Reading the edits to a nanobody against a C_GCAxxG_C_C family protein

The target is a C_GCAxxG_C_C family protein from Muribaculaceae, and the sequence shown may be just one domain of it.

Target sequence: MENMKYTLDQRVERARQLRAQGYNCAQCLLLSFDDIIEGDSRLLADISHGFGSGLGASGEICGAVTGSAMVLGLVHKDLPRPELYRHVREAVTAFDNLEGYTDCRDLKKEGGKPCIDLITDAVALLHNRLSAQDA

Starting nanobody: QVQLVQSGGGLVQAGGSLRLSCAASVRISDLVLAGWYRQAPGKQRELVADIYHNGRTYYADSGKGRFTISRDNAKNTVYLQMNRLKPEDTAVYYCHAFLLSKGPSNAWGQGTQVTVSS

The site is mostly helical, spanning target residues L8 to R16, E90 to G100, and K113 to A135. At the start, the nanobody's CDR1 and CDR2 loops meet the stretch around target N97 and L98, CDR3 reaches target L8, V12, A124 and N128, and the framework covers target A132. Nanobody positions are numbered sequentially, and edited residues are always the nanobody's.

Nothing here is measured: the structures are predictions, and each verdict on binding comes from scoring their interfaces. Every variant is built on and compared with the running best, initially the starting nanobody.

What happens when CDR2 takes H53→I/N54→Y/R56→T? The variant ranks far lower, and no reliable complex is predicted. The original three residues hydrogen-bond to the backbone of target L98, N97 and D96, respectively, and R56 adds a salt bridge to target D96. Disturbing this whole polar network probably unseats the loop.

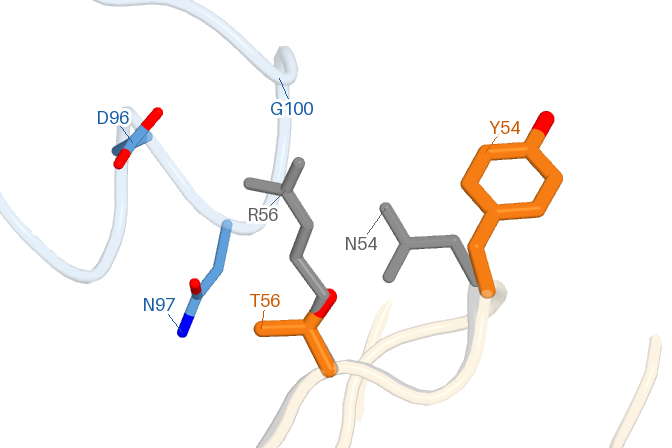
R56→T and N54→Y, overlaid on the earlier pose near target D96, N97 and G100, with old side chains gray, new ones orange and target residues blue. In every panel, a dashed line is a polar contact in that particular model; the text follows the consensus of the predictions, so the two can differ.

How does V32→F/Y52→W/S105→D, one edit in each CDR, fare? It is far inferior by the score, with no dependable placement. V32 and Y52 both rest against target L98, so two larger rings may crowd that spot. S105 only grazes target L8.

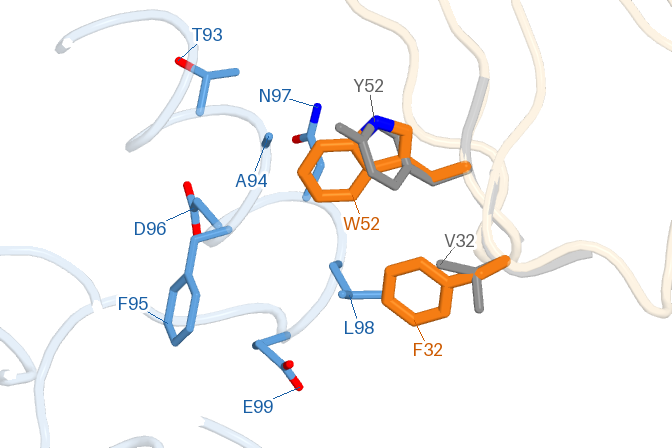
Y52→W and V32→F, overlaid on the earlier pose beside target A94, N97 and L98.

What about P104→Y/N106→D in CDR3? The predicted effect is strongly negative, and the binding arrangement becomes uncertain. P104 lies against target L8 and V12, while N106 hydrogen-bonds to target N128. Aspartate lacks asparagine's hydrogen-bond donor and adds a charge, but this pair alone cannot show which edit is responsible.

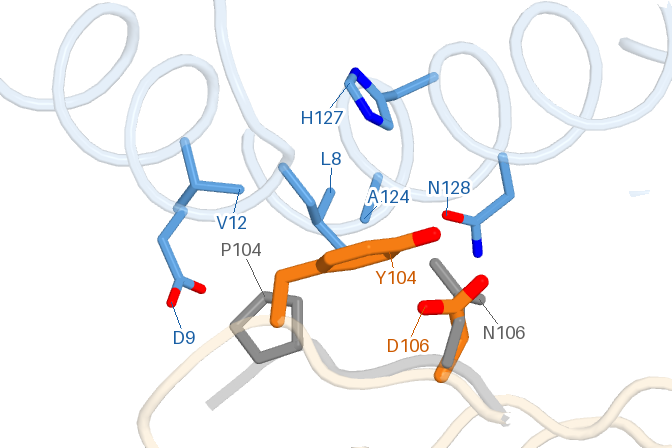
P104→Y and N106→D, overlaid on the earlier pose near target L8, V12 and N128.

What comes of V32→I/R56→S, in CDR1 and CDR2? It scores far below the running best and has no trustworthy pose. Isoleucine only modestly enlarges the side chain facing target L98, whereas serine gives up arginine's charge and reach toward target D96, making it the likelier cause.

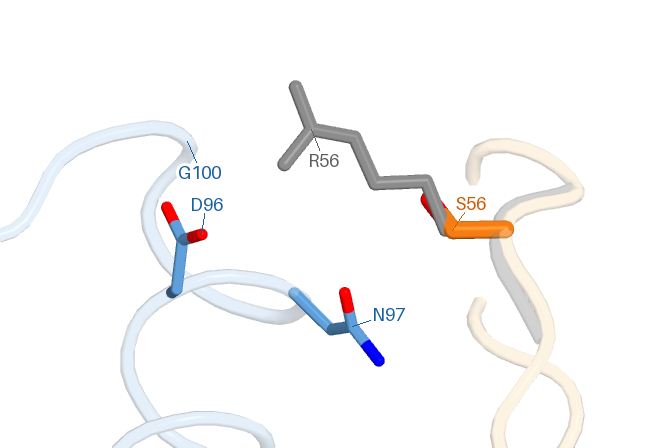
R56→S, overlaid on the earlier pose near target D96, N97 and G100.

How does CDR3 respond to L100→K/P104→Y? This variant ranks far higher and becomes the running best. L100 hardly meets target D121, but lysine forms a salt bridge with it, despite the like charge of target K113 nearby. Y104 keeps proline's contacts with target L8 and V12, extends to target A124, and hydrogen-bonds to target T120 and D121. A ring with a polar tip seems well matched to this mixed surface, though the edits share the credit. In hindsight, N106→D looks the likelier problem in the earlier pairing.

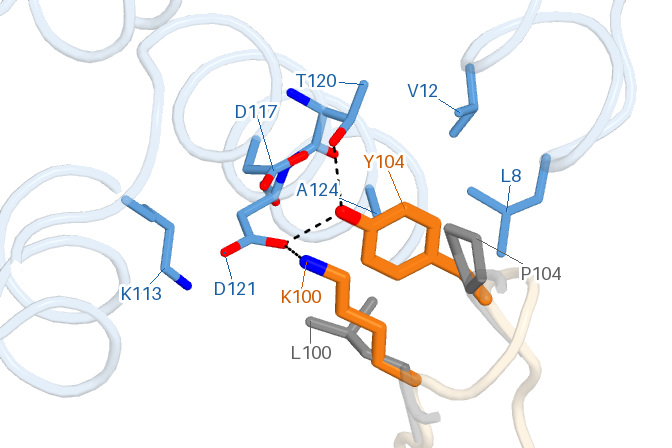
P104→Y and L100→K among target L8, V12, K113, T120, D121 and A124.

Where does Y52→R/R56→P/F98→L, across CDR2 and CDR3, land? It lands far below the running best by the score, without a credible complex. Y52's ring covers target A94, N97 and L98, a poor setting for a charge, and proline cannot supply R56's hydrogen bond. F98's fit against target A124, L125 and N128 is altered too, so several causes are possible.

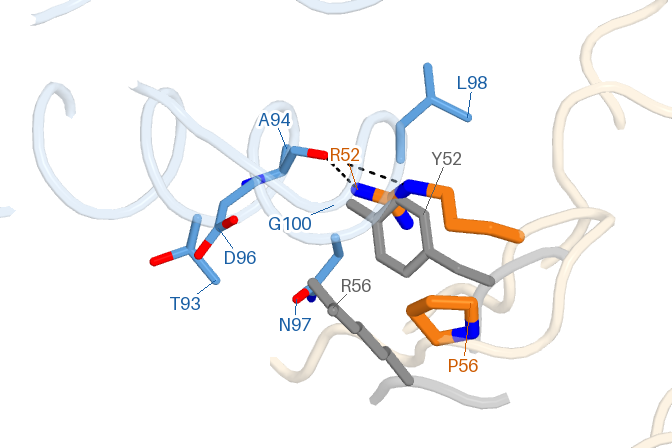
Y52→R and R56→P near target A94, D96, N97 and L98.

And Y52→I/Y104→N/N106→F, in the same two loops? The variant is much inferior by the score, and its position on the target is unresolved. It removes both the ring over target L98 and the ring spanning target L8 to D121, while phenylalanine cannot reproduce N106's hydrogen bond to target N128.

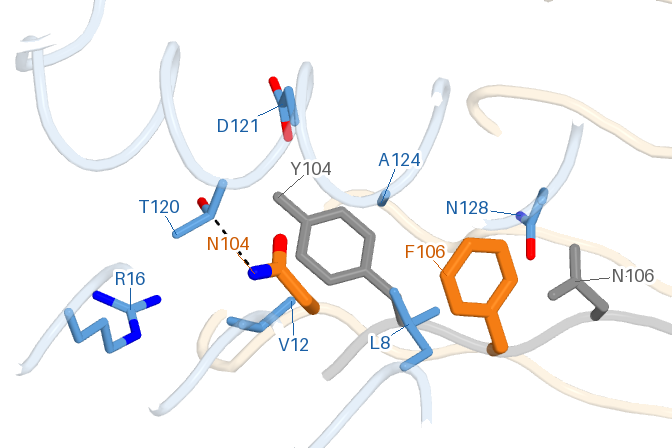
Y104→N and N106→F near target L8, V12, T120, D121 and N128.

What does H53→F in CDR2 with N106→S in CDR3 do? It scores about level, so the running best stays. F53 replaces a hydrogen bond to target L98's backbone with nonpolar contact to that residue. Serine preserves the hydrogen bond to target N128, suggesting that a small, neutral polar side chain suffices there.

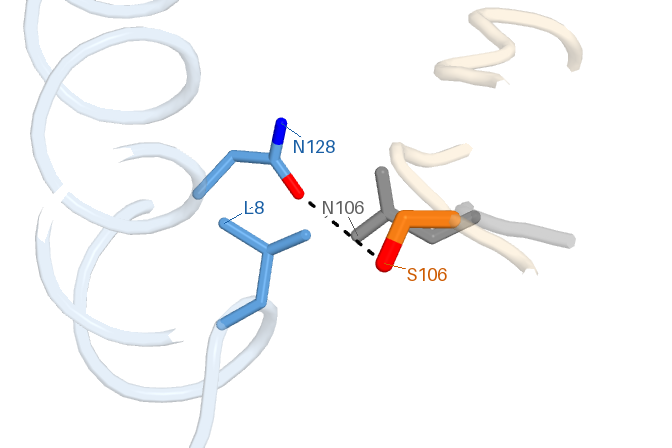
N106→S beside target L8 and N128.

How does the CDR3 pair F98→I/Y104→K compare? It ranks far lower. I98 meets the same target residues as phenylalanine: A124, L125 and N128. K104 also keeps its neighbors, but exchanges tyrosine's hydrogen bonds with target T120 and D121 for a salt bridge to the latter. A flexible, charged chain seems a poor substitute for the ring.

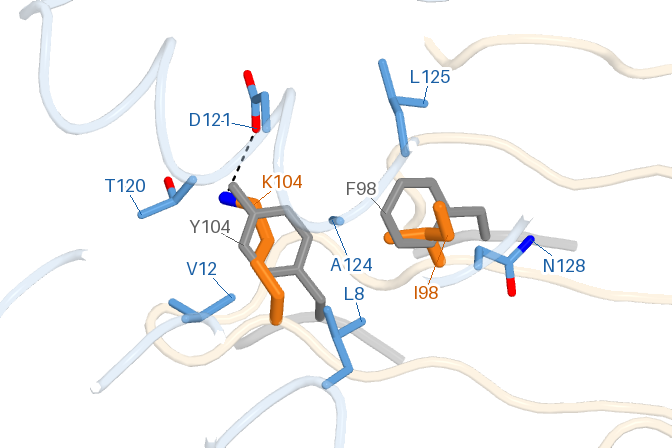
Y104→K and F98→I with target L8, V12, T120, D121, A124, L125 and N128.

What if CDR2 receives R56→N/Y58→R? The predicted effect is negative. N56 hydrogen-bonds to target N97, but arginine's links to target D96 are gone. R58 loses tyrosine's contacts with target E90 and T93 and sits near the like charge of target R129, which plausibly adds repulsion.

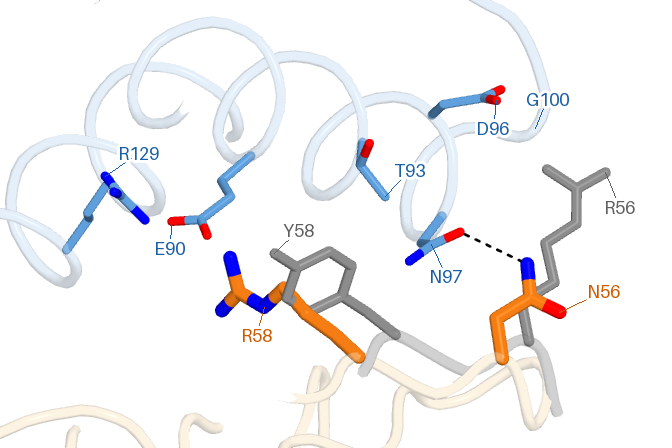
R56→N and Y58→R near target E90, T93, D96, N97 and R129.

How does Y52→M/N54→H/Y58→P, all in CDR2, turn out? It scores far below the running best, with no convincing docked structure. The loop gives up the two rings that cover target E90 through L98 and the asparagine that bonds to target N97's backbone. Proline may also distort the nanobody's own backbone.

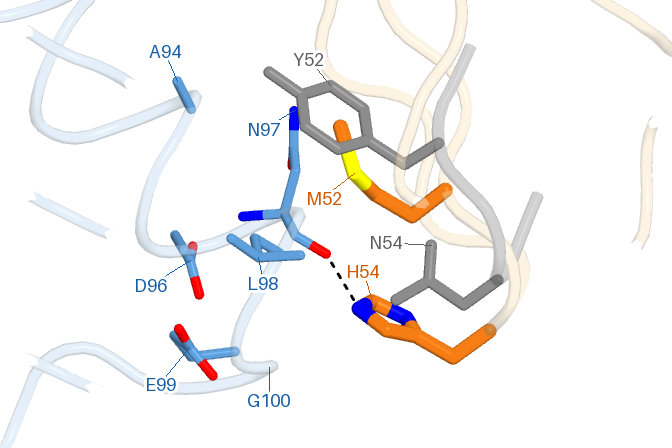
Y52→M and N54→H near target A94, D96, N97 and L98.

What follows from S29→D in CDR1 with F98→I in CDR3? The variant is superior by the score, and both edits carry forward. Position 29 has no persistent target contact before or after, and I98 still meets target A124, L125 and N128. Elsewhere, nanobody L33 gains contact with target L125 and nanobody L47 with target E90, while R56 trades its links to target D96 for a hydrogen bond to target N97's backbone. The contacts do not clearly explain the gain, but isoleucine's fit here points to Y104→K as the earlier liability.

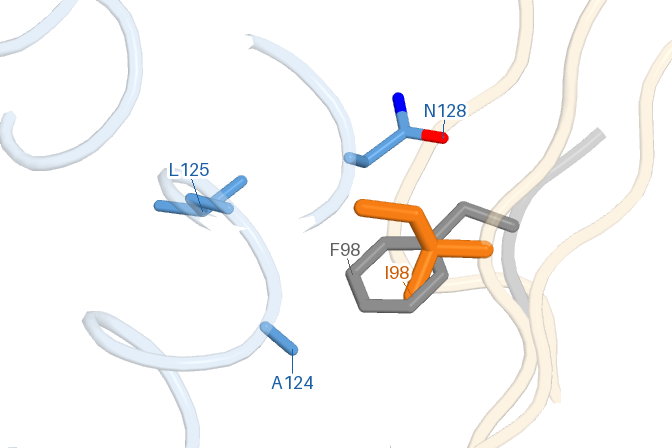
F98→I against target A124, L125 and N128.

How does V32→L/Y52→T/G103→E, spread over all three CDRs, rank? It ranks lower. L32 still touches target L98, but the smaller T52 no longer reaches target A94. Where glycine only brushes target D9, E103 brings a second negative charge close. Nanobody N106 also loses its hydrogen bond to target N128. Thinner packing and repulsion may both contribute.

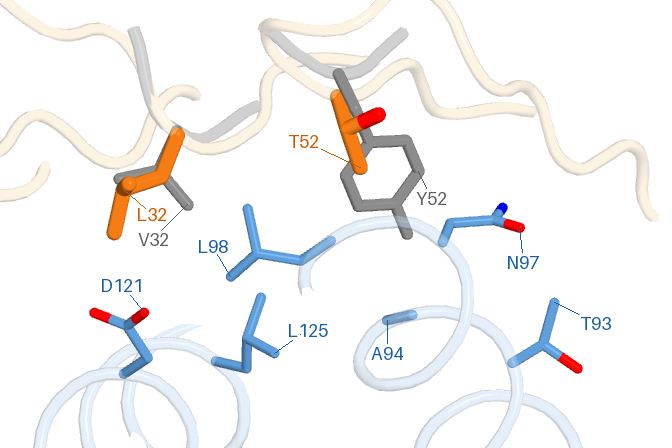
Y52→T and V32→L near target A94, N97 and L98.

What is the result of R56→T/Y58→W/I98→A, in CDR2 and CDR3? The predicted effect is strongly negative, leaving no reliable pose. Threonine is much shorter than the arginine bonded to target N97, tryptophan adds bulk at target T93, and alanine probably leaves a gap over target A124 and L125.

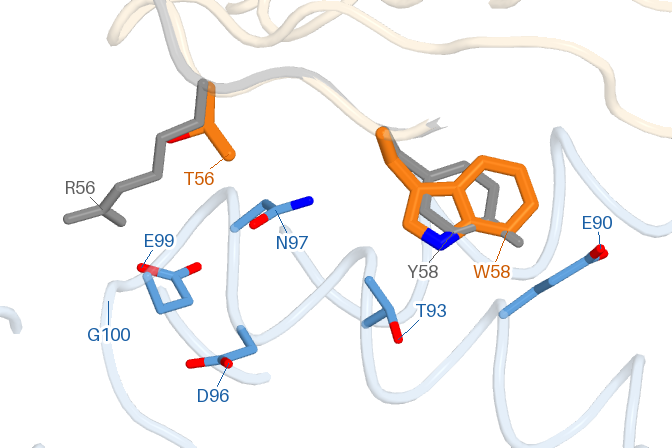
Y58→W and R56→T, overlaid on the earlier pose near target E90, T93, D96 and N97.

What about Y52→L in CDR2 with I98→T/G103→A in CDR3? It is far inferior by the score and cannot be placed with confidence. The ring over target A94 and L98 goes, a polar group enters the patch at target A124 and L125, and losing glycine may restrict the loop near target D9.

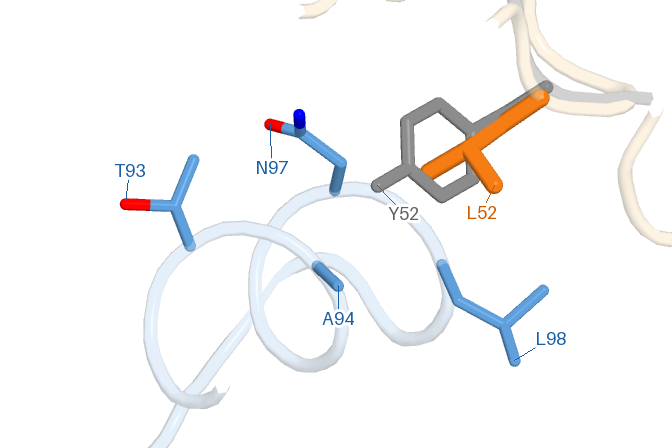
Y52→L, overlaid on the earlier pose near target T93, A94, N97 and L98.

How does V32→I/L33→V in CDR1 with L99→S in CDR3 fare? It scores above the running best and replaces it. I32 keeps the contact with target L98, V33 draws back to a glancing touch on target L125, and position 99 has no lasting target contact either way. These contacts leave the gain unexplained. Still, I32's presence here supports blaming serine in the earlier V32→I/R56→S variant.

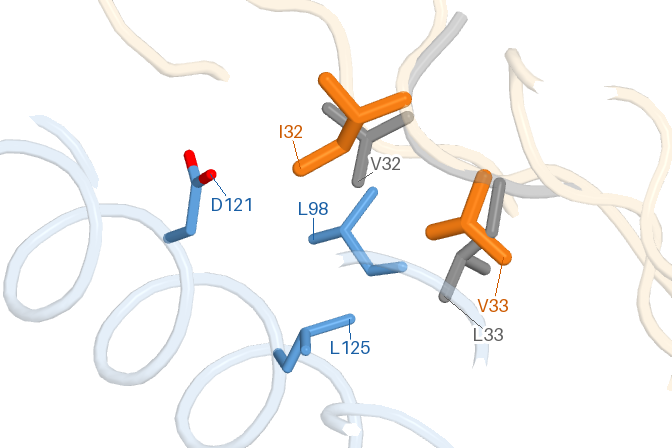
V32→I and L33→V near target L98, D121 and L125.

What happens with V33→Y/I98→V, in CDR1 and CDR3? The predicted effect is roughly neutral, and the running best is kept. Y33 lies against target L125 and hydrogen-bonds to target N128, while the shorter V98 keeps target N128 but loses target A124 and L125. One edit may offset the other.

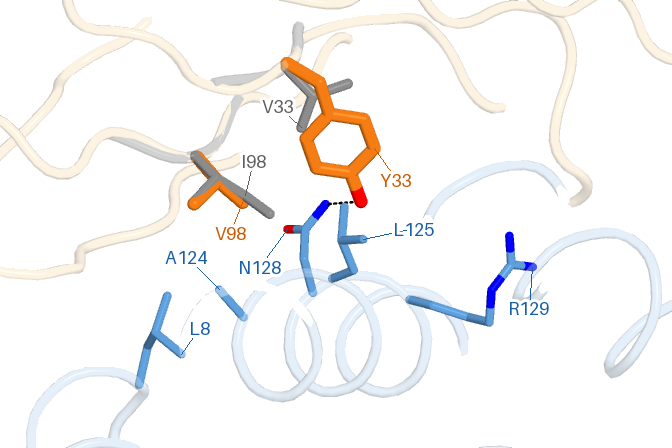
I98→V and V33→Y near target A124, L125 and N128.

Where does Y52→R in CDR2 with A107→L in CDR3 rank? It ranks far lower, without a dependable complex. Arginine again puts a charge where a ring covers target A94 and L98, and leucine adds bulk where alanine just skims target N128. Either could disrupt the fit.

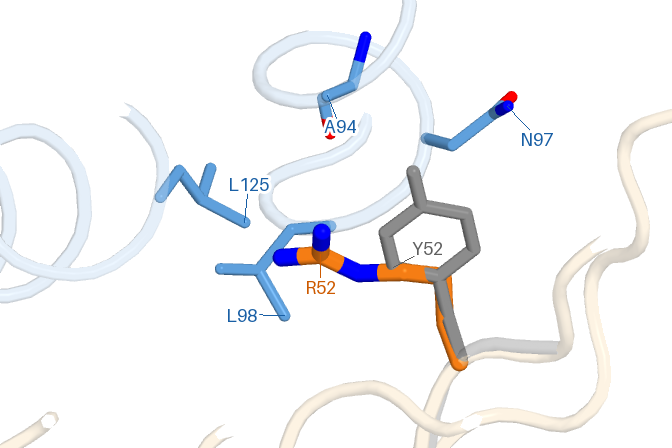
Y52→R, overlaid on the earlier pose near target A94, N97, L98 and L125.

The overall best carries S29→D/V32→I/L33→V/F98→I/L99→S/L100→K/P104→Y. It scores far above the starting nanobody, and its interface is predicted with confidence.

Final nanobody: QVQLVQSGGGLVQAGGSLRLSCAASVRIDDLIVAGWYRQAPGKQRELVADIYHNGRTYYADSGKGRFTISRDNAKNTVYLQMNRLKPEDTAVYYCHAISKSKGYSNAWGQGTQVTVSS

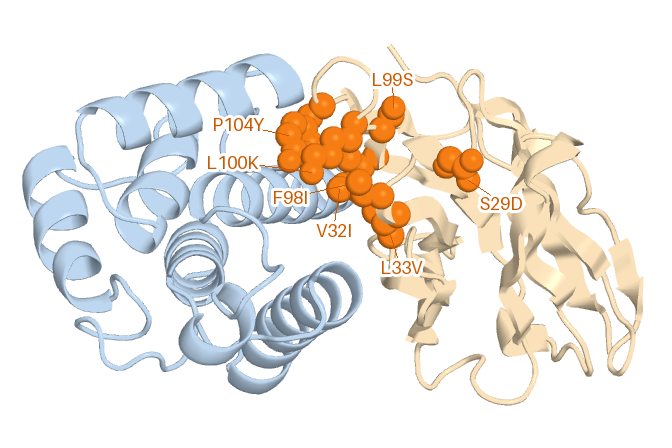
The whole final complex, with the target pale blue, the nanobody pale orange and side chains that differ from the start as orange spheres.

The predictions favor a CDR3 that combines nonpolar coverage with polar anchors. Tyrosine at nanobody position 104 spans target L8, V12 and A124 and bonds to target T120 and D121, while lysine at 100 pairs with target D121. Position 98 suits a substantial hydrophobic side chain, such as isoleucine, over target A124 and L125. Position 106 suits asparagine or serine facing target N128.

On the other side, they favor a branched hydrophobic residue at nanobody position 32 against target L98, and keeping Y52, N54, R56 and Y58 along target T93 to L98. Every variant replacing Y52 or R56 ranks lower, although always with other edits present. Framework residues Y37, R45 and W108 cover target A132 and remain untested.

The predictions argue against removing the rings at nanobody positions 52 and 104, shortening R56, or bringing an acid toward target D9 or a base toward target R129. Since all edits come in groups, these preferences are inferences about modelled binding.